User: This site on a Basidiomycota thymidylate kinase mixes oily side chains with closely spaced acids and bases. How does a small helical binder cover the former without stranding a charge among the latter?

The target: MANTTQRGSFIVFEGLDRSGKSTQCRRLEEKLKQAGRTVESIRFPGQLNLQSTYQDRTTAIGQMINSYLCQTSELDDHAIHLLFAANRWEKSADIHTTLRSGTTIICDRYAFSGTAFTAAKFSIRTPPEPEPIATLACADRGLPLPDLVIFLTLGDQSLDNREGFGRERYENTELQDEVKRQFTQVVRPYFEEIHGRDRWVNVDATGTIEEVEQRIWHVVDNHLQNFVPQSTGKLWVA

The starting 81-residue minibinder: GLIAQDVATARKLKRAIRADSAELRRLERERAKYAGDPGSPEALSLDAQLATVKNRRLDSRRHLFIIGFLLDDDPEVQRAV

Predicted structure:
């Protein structure tokens, strides 16, 4: 176990809309720092939260993504998918360097969001044009492999919410439902097939912010206590 | 600033989604008149129009979803999406 104390853990948060993911990422970072750990947070797509009074360097790829999202440019669905993947590759060397310094990374969304969002749109187009998961994942092959993926689930509230929010559930977009299906029935199984079942943990995100925070802490604290760092793996490479 | 522009963009997308949803309801009612004649030029034209509006609404919904995702930390934007 050479250099086991030198590499931080690469922890990725994924989750559906309204899962409280970014709130929980911030709380986890604070709690890890209070526990004496060196921690850095990143998110994807990155470098897109610029305001006119905030002078920060953005990447060329980040600027193209922002132009697309703000509707100042139009891009083919495959092109924007590749730009999101390129945006992740821009940070690959920095991720490796940060981890080697002993810093744990908390990453708010990663390749799994990018793949699930694109797969969902293609599956529900009129007419549907579904793509194989391996095709959509290909652009991310070789990125740093997460040591832990925390997927925030919303629990089983759909039946009661359908009746109480019947009009709201009809107002949920087909896209949101398909993104959920892509994460749960396509992306996670593909990840587990390649990388094993020990890296992906679903965490119930129902309840209070504090209840969810405790569930996440239990998973992360246990992970870090048992973390035996090896060289960082490669995403989508067996 | 950029927050105000993002809120304005989200509101524009919501208006577009509402307009497209209303148009889909109109087109679906018209298409139903040809349920017994699905190969007619009228039915085929309506099917093409339905596909165009469905895909346009899907584009708007994806953009709105991503705007909300990118600005999770800003309560004004979250209220707008």
């Amino acid at each position: 176990m050479a250099n086991t104390t030198q590499r931080g853990s690469f922890i990725v948060f994924e989750g559906l809309d309204r899962s409280g993911k970014s709130t929980q990422c911030r709380r986890l970072e604070e709690k890890l720092k209070q526990a004496g750990r060196t921690v850095e947070s990143i998110r994807f797509p990155g470098q897109l939260n610029l305001q006119s009074t905030y002078q920060d360097r953005t990447t060329a790829i980040g600027q193209m993504i922002n132009s697309y999202l703000c509707q100042t440019s139009e891009l083919d669905d495959h092109a924007i998918h590749l730009l999101f993947a390129a945006n992740r590759w821009e940070k690959s060397a920095d991720i490796h360097t940060t981890l080697r310094s002993g810093t744990t990374i908390i990453c708010d969304r990663y390749a799994f969001s990018g793949t699930a969002f694109t797969a969902a749109k293609f599956s529900i187009r009129t007419p549907p044009e579904p793509e194989p998961i391996a095709t959509l994942a290909c652009a991310d092959r070789g990125l740093p492999l997460p040591d832990l993926v925390i997927f925030l689930t919303l629990g089983d509230q759909s039946l009661d919410n359908r009746e109480g929010f019947g009009r709201e559930r009809y107002e949920n977009t087909e896209l949101q439902d398909e993104v959920k299906r892509q994460f749960t029935q396509v992306v996670r199984p593909y990840f587990e097939e390649i990388h094993g079942r020990d890296r992906w943990v679903n965490v119930d995100a129902t309840g209070t912010i504090e209840e969810v925070e405790q569930r996440i802490w239990h998973v992360v604290d246990n992970h870090l206590q048992n973390f035996v760092p090896q060289s960082t793996g490669k995403l989508w490479v067996a | 600033g950029l927050i105000a522009q993002d809120v304005a963009t989200a509101r524009k997308l919501k208006r577009a989604i509402r307009a497209d949803s209303a148009e889909l309801r109109r087109l679906e009612r018209e298409r139903a008149k040809y349920a017994g004649d699905p190969g007619s030029p009228e039915a085929l034209s309506l099917d093409a129009q339905l596909a165009t509006v469905k895909n346009r609404r899907l584009d708007s919904r994806r953009h709105l979803f991503i705007i909300g995702f990118l600005l999770d930390d800003d309560p004004e934007v979250q209220r707008a999406v």

Reply: Comparing each mutant with the current lead, initially the starting design, offers clues. All structures and effects on binding here are computed, not measured.

User: What would you anticipate from G1P, K54I and F69L together?

Reply: Essentially no change in predicted binding, so the lead stays. Binder position 54 trades target Thr126 for Tyr170. The binder's Leu69 keeps target Arg109 and adds Asp17, Phe117 and a backbone hydrogen bond to Arg43, while position 1 stays unengaged. Extra contacts need not mean a better design.

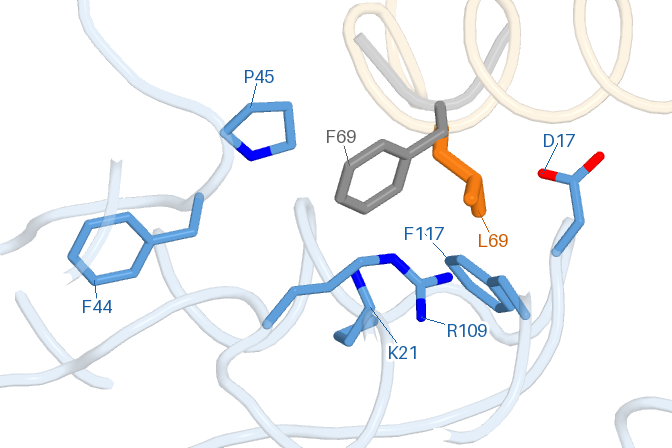
F69L near target Asp17, Arg109 and Phe117, with the old side chain gray, the new one orange and target residues blue. Here and below, any dashes link polar atoms that lie close in one sampled model; only those that persist from model to model count as bonds in the text.

User: Predict the effect of K54H on complex formation.

Reply: It is predicted to be unaffected, and the lead stands. The lysine rests against target Thr126, whereas histidine meets Arg125 and hydrogen-bonds to the Ile124 backbone, apparently an even exchange.

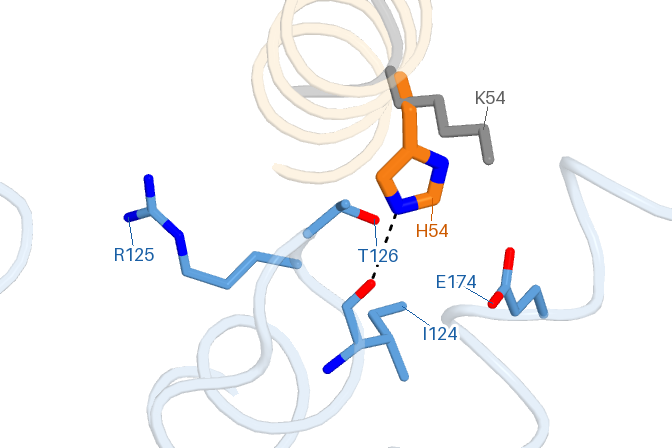
K54H beside target Ile124, Arg125 and Thr126.

User: Is the R62M mutant a better binder than the current lead?

Reply: Yes, it is predicted to be far better, and becomes the lead. In the binder's second helix, Arg62 forms a salt bridge with target Asp77 but crowds the positive Lys121. Methionine keeps the Lys121 contact and adds target Phe117 and Leu175. A flexible, uncharged chain probably relieves repulsion while covering oily surface, outweighing the lost salt bridge.

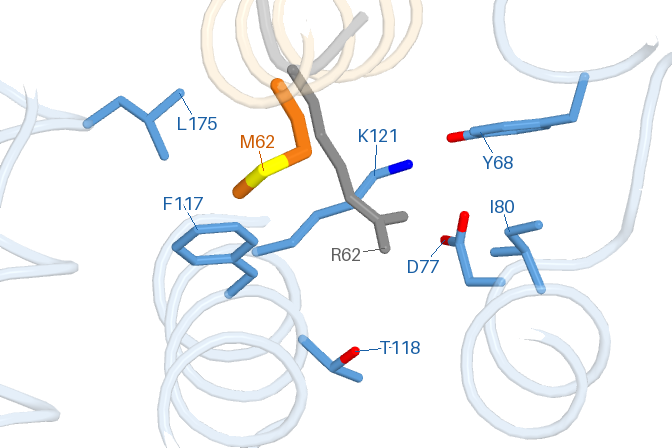
R62M among target Asp77, Phe117, Lys121 and Leu175.

User: Is combining R18K, N55T, L70T and Q78D neutral for binding?

Reply: No, it is predicted to be detrimental, and is dropped. Binder position 55 loses its hydrogen bond to the target's Thr126 backbone, and position 70 loses hold of target Pro45 and Arg43. Those losses may outweigh a new salt bridge from binder Asp78 to target Arg18. Binder position 18 has little contact either way.

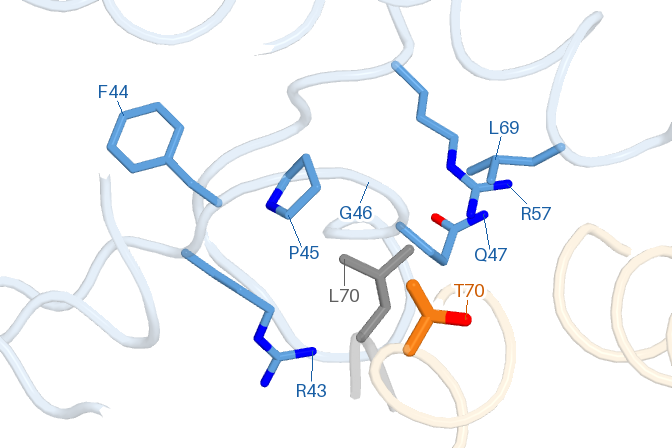
L70T near target Arg43, Pro45 and Leu69.

User: What does F69T do to the strength of the complex?

Reply: It is predicted to strengthen it, and joins the lead. Late in the second helix, the phenylalanine contacts target Leu16, Asp17, Arg109 and Phe117, while threonine keeps only Asp17 and Arg109. Contacts alone don't explain the gain, but a small polar group may suit these charged neighbours better than a bulky ring.

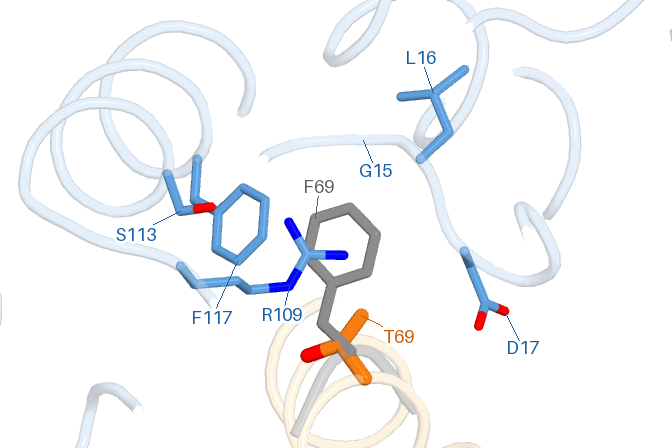
F69T beside target Asp17, Arg109 and Phe117.

User: Weaker or stronger: the binder with L2S, R61V, H63F and L70I?

Reply: Weaker, by prediction, so none is kept. Binder position 63 loses its hydrogen bond to the target's Tyr68 backbone, which a phenyl ring cannot supply. Position 61 swaps a salt bridge with target Glu171 for contact with Leu175, position 2 leaves target Asn49, and position 70 keeps its partners. No single replacement can be blamed.

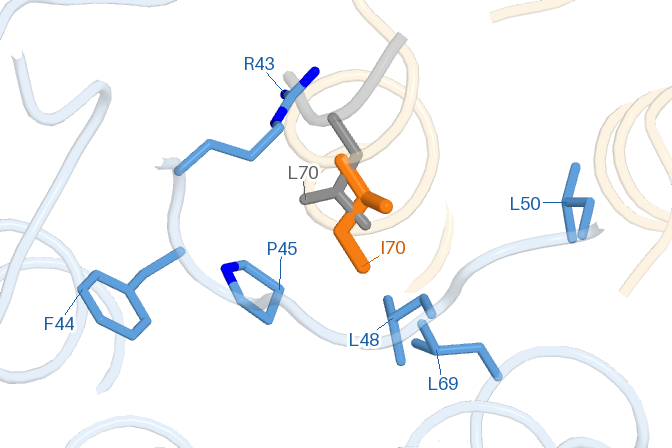
L70I near target Arg43 and Pro45.

User: What would you expect from L13F, R25L, R61D and D72R?

Reply: A decline in predicted binding, leaving the lead unchanged. The binder's loop residue Asp72 pairs with target Lys21 and hydrogen-bonds to Ser22. Arginine instead pairs with target Asp108 but approaches the positive Arg43. Binder position 61 also loses its bridge to target Glu171, so either charge reversal could be costly. Binder Phe13 gains target Gln71, and position 25 stays unengaged.

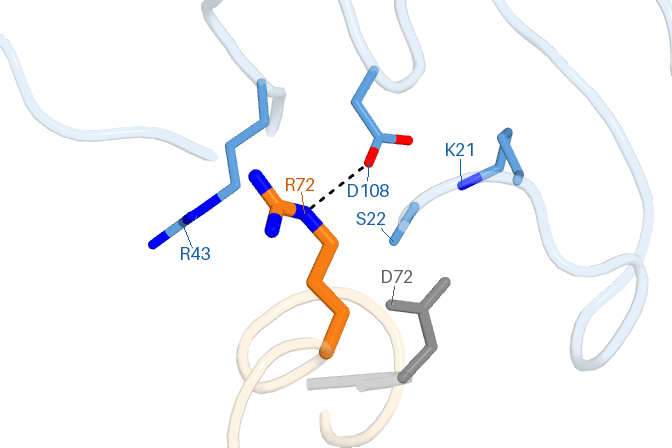
D72R among target Lys21, Ser22, Arg43 and Asp108.

User: Predict how D72E affects complex formation.

Reply: It is expected to make little difference, and is not adopted here. Glutamate keeps the salt bridge to target Lys21 and reaches Arg109, but touches Ser22 without the hydrogen bond. Either acid seems acceptable.

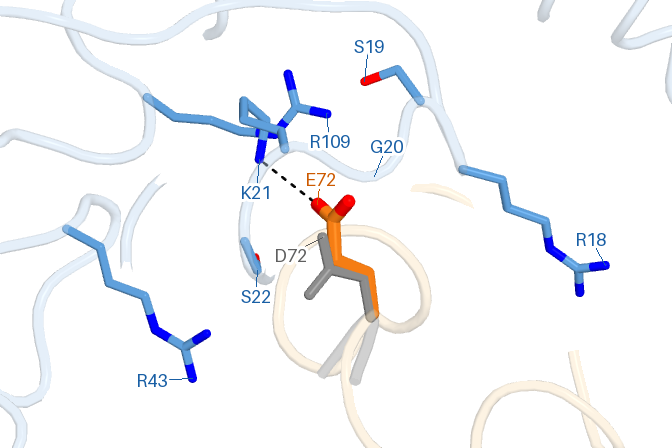
D72E near target Lys21, Ser22 and Arg109.

User: Does the mutant with I17V, S21A, L58F and H63F bind better than the current lead?

Reply: No, it is predicted to be a far poorer binder, and is discarded. In the lead, Leu58 lies against target Lys121, Ile124 and Arg125, and binder His63 engages target Tyr68 and Leu69, while positions 17 and 21 hardly participate. The mutant cannot be placed reliably on the target, so disruption at 58 or 63 is only a guess.

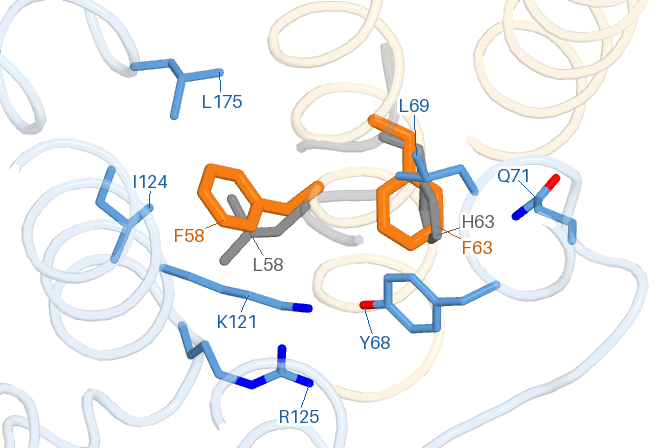
L58F and H63F with target Tyr68, Leu69, Lys121, Ile124 and Arg125.

User: Are R61Q, L70V, L71Y and D72E neutral as a set?

Reply: No, they are predicted to be beneficial, and all enter the lead. Binder Val70 retains target Arg43 and Pro45 and adds the oily Leu69, while binder Tyr71 grazes target Asn66. The binder's Glu72 bridges target Lys21 and Arg109, despite nearby Asp17 and Asp108. Position 61 gives up its bridge to target Glu171, which therefore looks dispensable. D72E alone is neutral, suggesting that the gain needs some of the others.

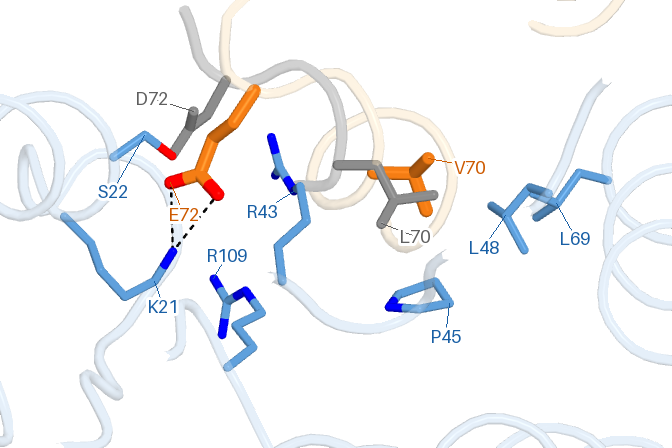
L70V and D72E near target Lys21, Pro45, Leu69 and Arg109.

User: What do Q5L, N55T and H63F do to the strength of the complex?

Reply: They are predicted to weaken it greatly, and are dropped. Binder Leu5 settles against target Cys70, but position 55 loses its hydrogen bond to the target backbone at Thr126, and position 63 loses those at Tyr68 and Leu69. The phenylalanine keeps histidine's packing partners, which points toward the missing hydrogen bonds, although neither loss is isolated.

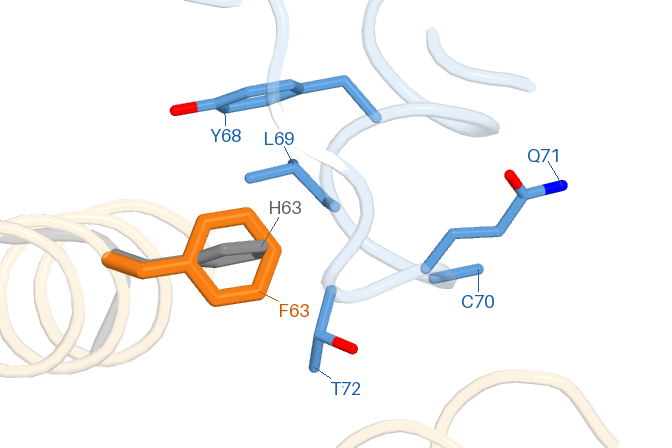
H63F beside target Tyr68, Leu69 and Gln71.

User: Weaker or stronger with L2Q, D6L and I66L?

Reply: Stronger, by prediction, making this the current lead. In the binder's first helix, Asp6 only skims the target, whereas leucine lies against target Leu69 and Cys70, plausibly burying nonpolar surface. Binder position 66 keeps target Phe84, and position 2 leaves target Asn49. Binder Ile67 also gains target Leu69, and binder Tyr71 hydrogen-bonds to target Asn66. The credit belongs to the set.

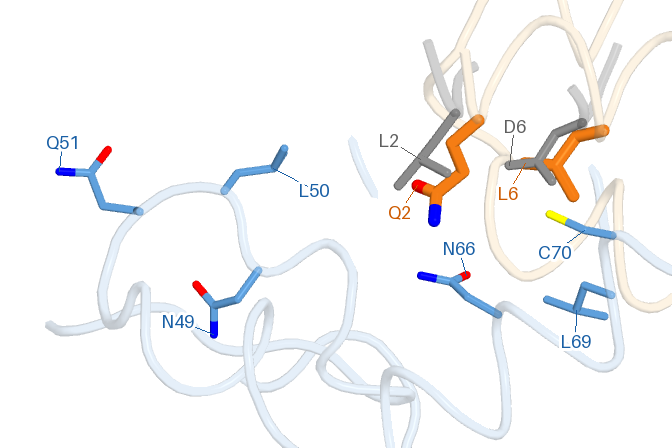
L2Q and D6L near target Asn49, Asn66, Leu69 and Cys70.

User: What outcome would you anticipate for R25M?

Reply: Essentially no change in predicted binding, so the lead stays. Neither side chain at this first-helix position makes lasting contact with the target.

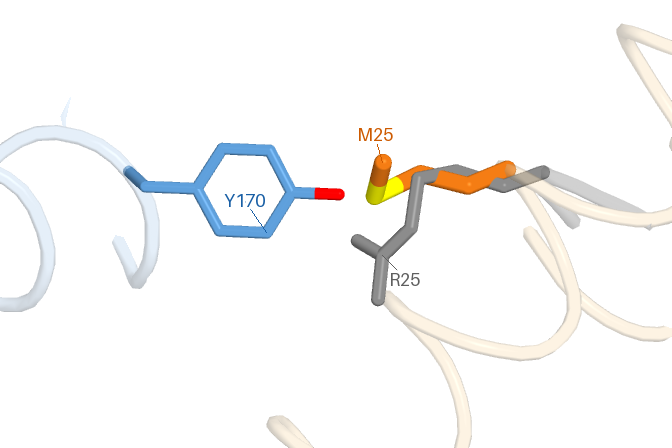
R25M with target Tyr170.

User: Predict the outcome of G1S for complex formation.

Reply: It is predicted to be unaffected, and glycine remains. The binder's first residue has no stable target partner in either form.

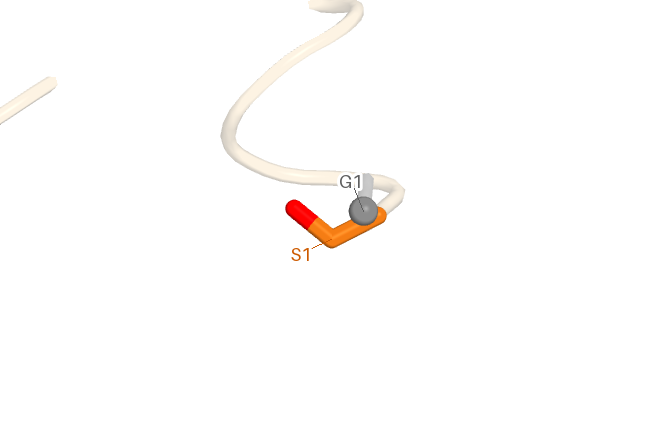
G1S, with no target residue near enough to draw.

User: Is the mutant with T9W, K12T and V81W a better binder than the current lead?

Reply: No, it is predicted to be poorer, and is set aside. Binder Thr9 hydrogen-bonds to the target's Cys70 backbone. Tryptophan still touches Cys70 and Gln71 but loses that bond, one possible cause. Binder Asp73 also nears the like-charged target Asp108. Binder Trp81 gains target Tyr170, while position 12 stays unengaged.

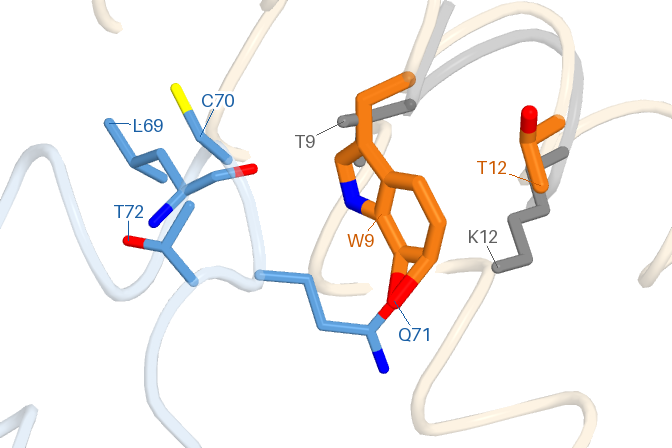
T9W and K12T with target Cys70 and Gln71.

User: Is T69D neutral as far as binding goes?

Reply: Yes, it is predicted to be neutral, and threonine stays. Aspartate gives up target Phe117 and forms a salt bridge with Arg109, while binder Glu72 loses its own bridge to that arginine. One acid may simply displace the other.

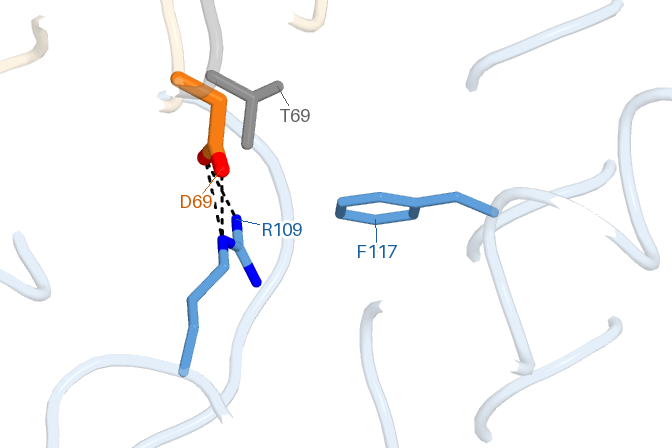
T69D beside target Arg109 and Phe117.

User: What do L6K, R18N, L58V and L66Q do to the complex's strength?

Reply: They are predicted to weaken it, so the lead holds. Binder Lys6 loses target Leu69 while hydrogen-bonding to Asn66, and the shorter binder Val58 no longer reaches target Arg125. Binder Gln66 hydrogen-bonds to target Tyr68 but brings a polar side chain against Phe84. Position 18 stays unengaged. Poorer nonpolar packing may outweigh the new hydrogen bonds.

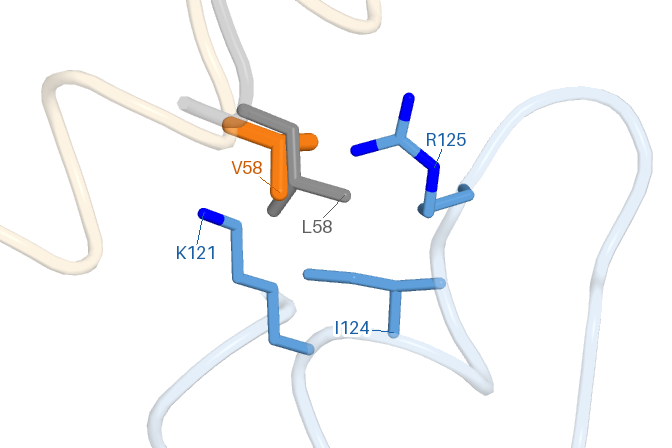
L58V beside target Lys121, Ile124 and Arg125.

User: Which design comes out best overall?

Reply: The one carrying L2Q, D6L, R61Q, R62M, I66L, F69T, L70V, L71Y and D72E. It is predicted to bind far better than the start, with a confidently modelled interface.

Its sequence: GQIAQLVATARKLKRAIRADSAELRRLERERAKYAGDPGSPEALSLDAQLATVKNRRLDSQMHLFLIGTVYEDDPEVQRAV

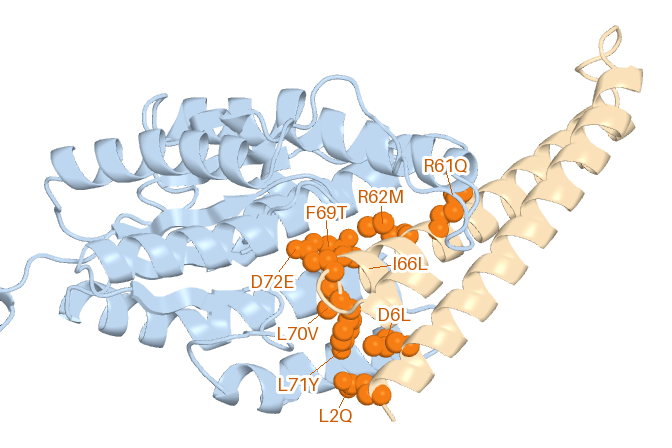
The final complex, with the target pale blue, the binder pale orange and side chains that differ from the start as orange spheres.

User: What does this target want from a binder?

Reply: The predictions favor a largely nonpolar face on the second helix. The clearest case is methionine at binder position 62, against target Phe117, Lys121 and Leu175. Around it, binder Leu58 meets target Ile124 and Arg125, binder Phe65 meets target Phe117, and binder Leu66 meets target Phe84. The binder's Leu6, Ile67 and Val70 gather around target Leu69, though none of these supporting positions is tested alone.

They also favor well-placed polar groups. Binder position 69 does well with a small polar residue, threonine or aspartate, beside target Arg109, and position 72 accepts either acid near target Lys21. The binder's Thr9, Asn55 and His63 hydrogen-bond to the target backbone and look worth preserving, since every mutant replacing one fares worse, albeit alongside other replacements.

The predictions argue against arginine at 62 and phenylalanine at 69, and more tentatively against a positive charge at 72, resizing Leu58, or polar side chains at 6, 66 and 70. The replacements tried alone at binder positions 1, 25 and 54 make little predicted difference.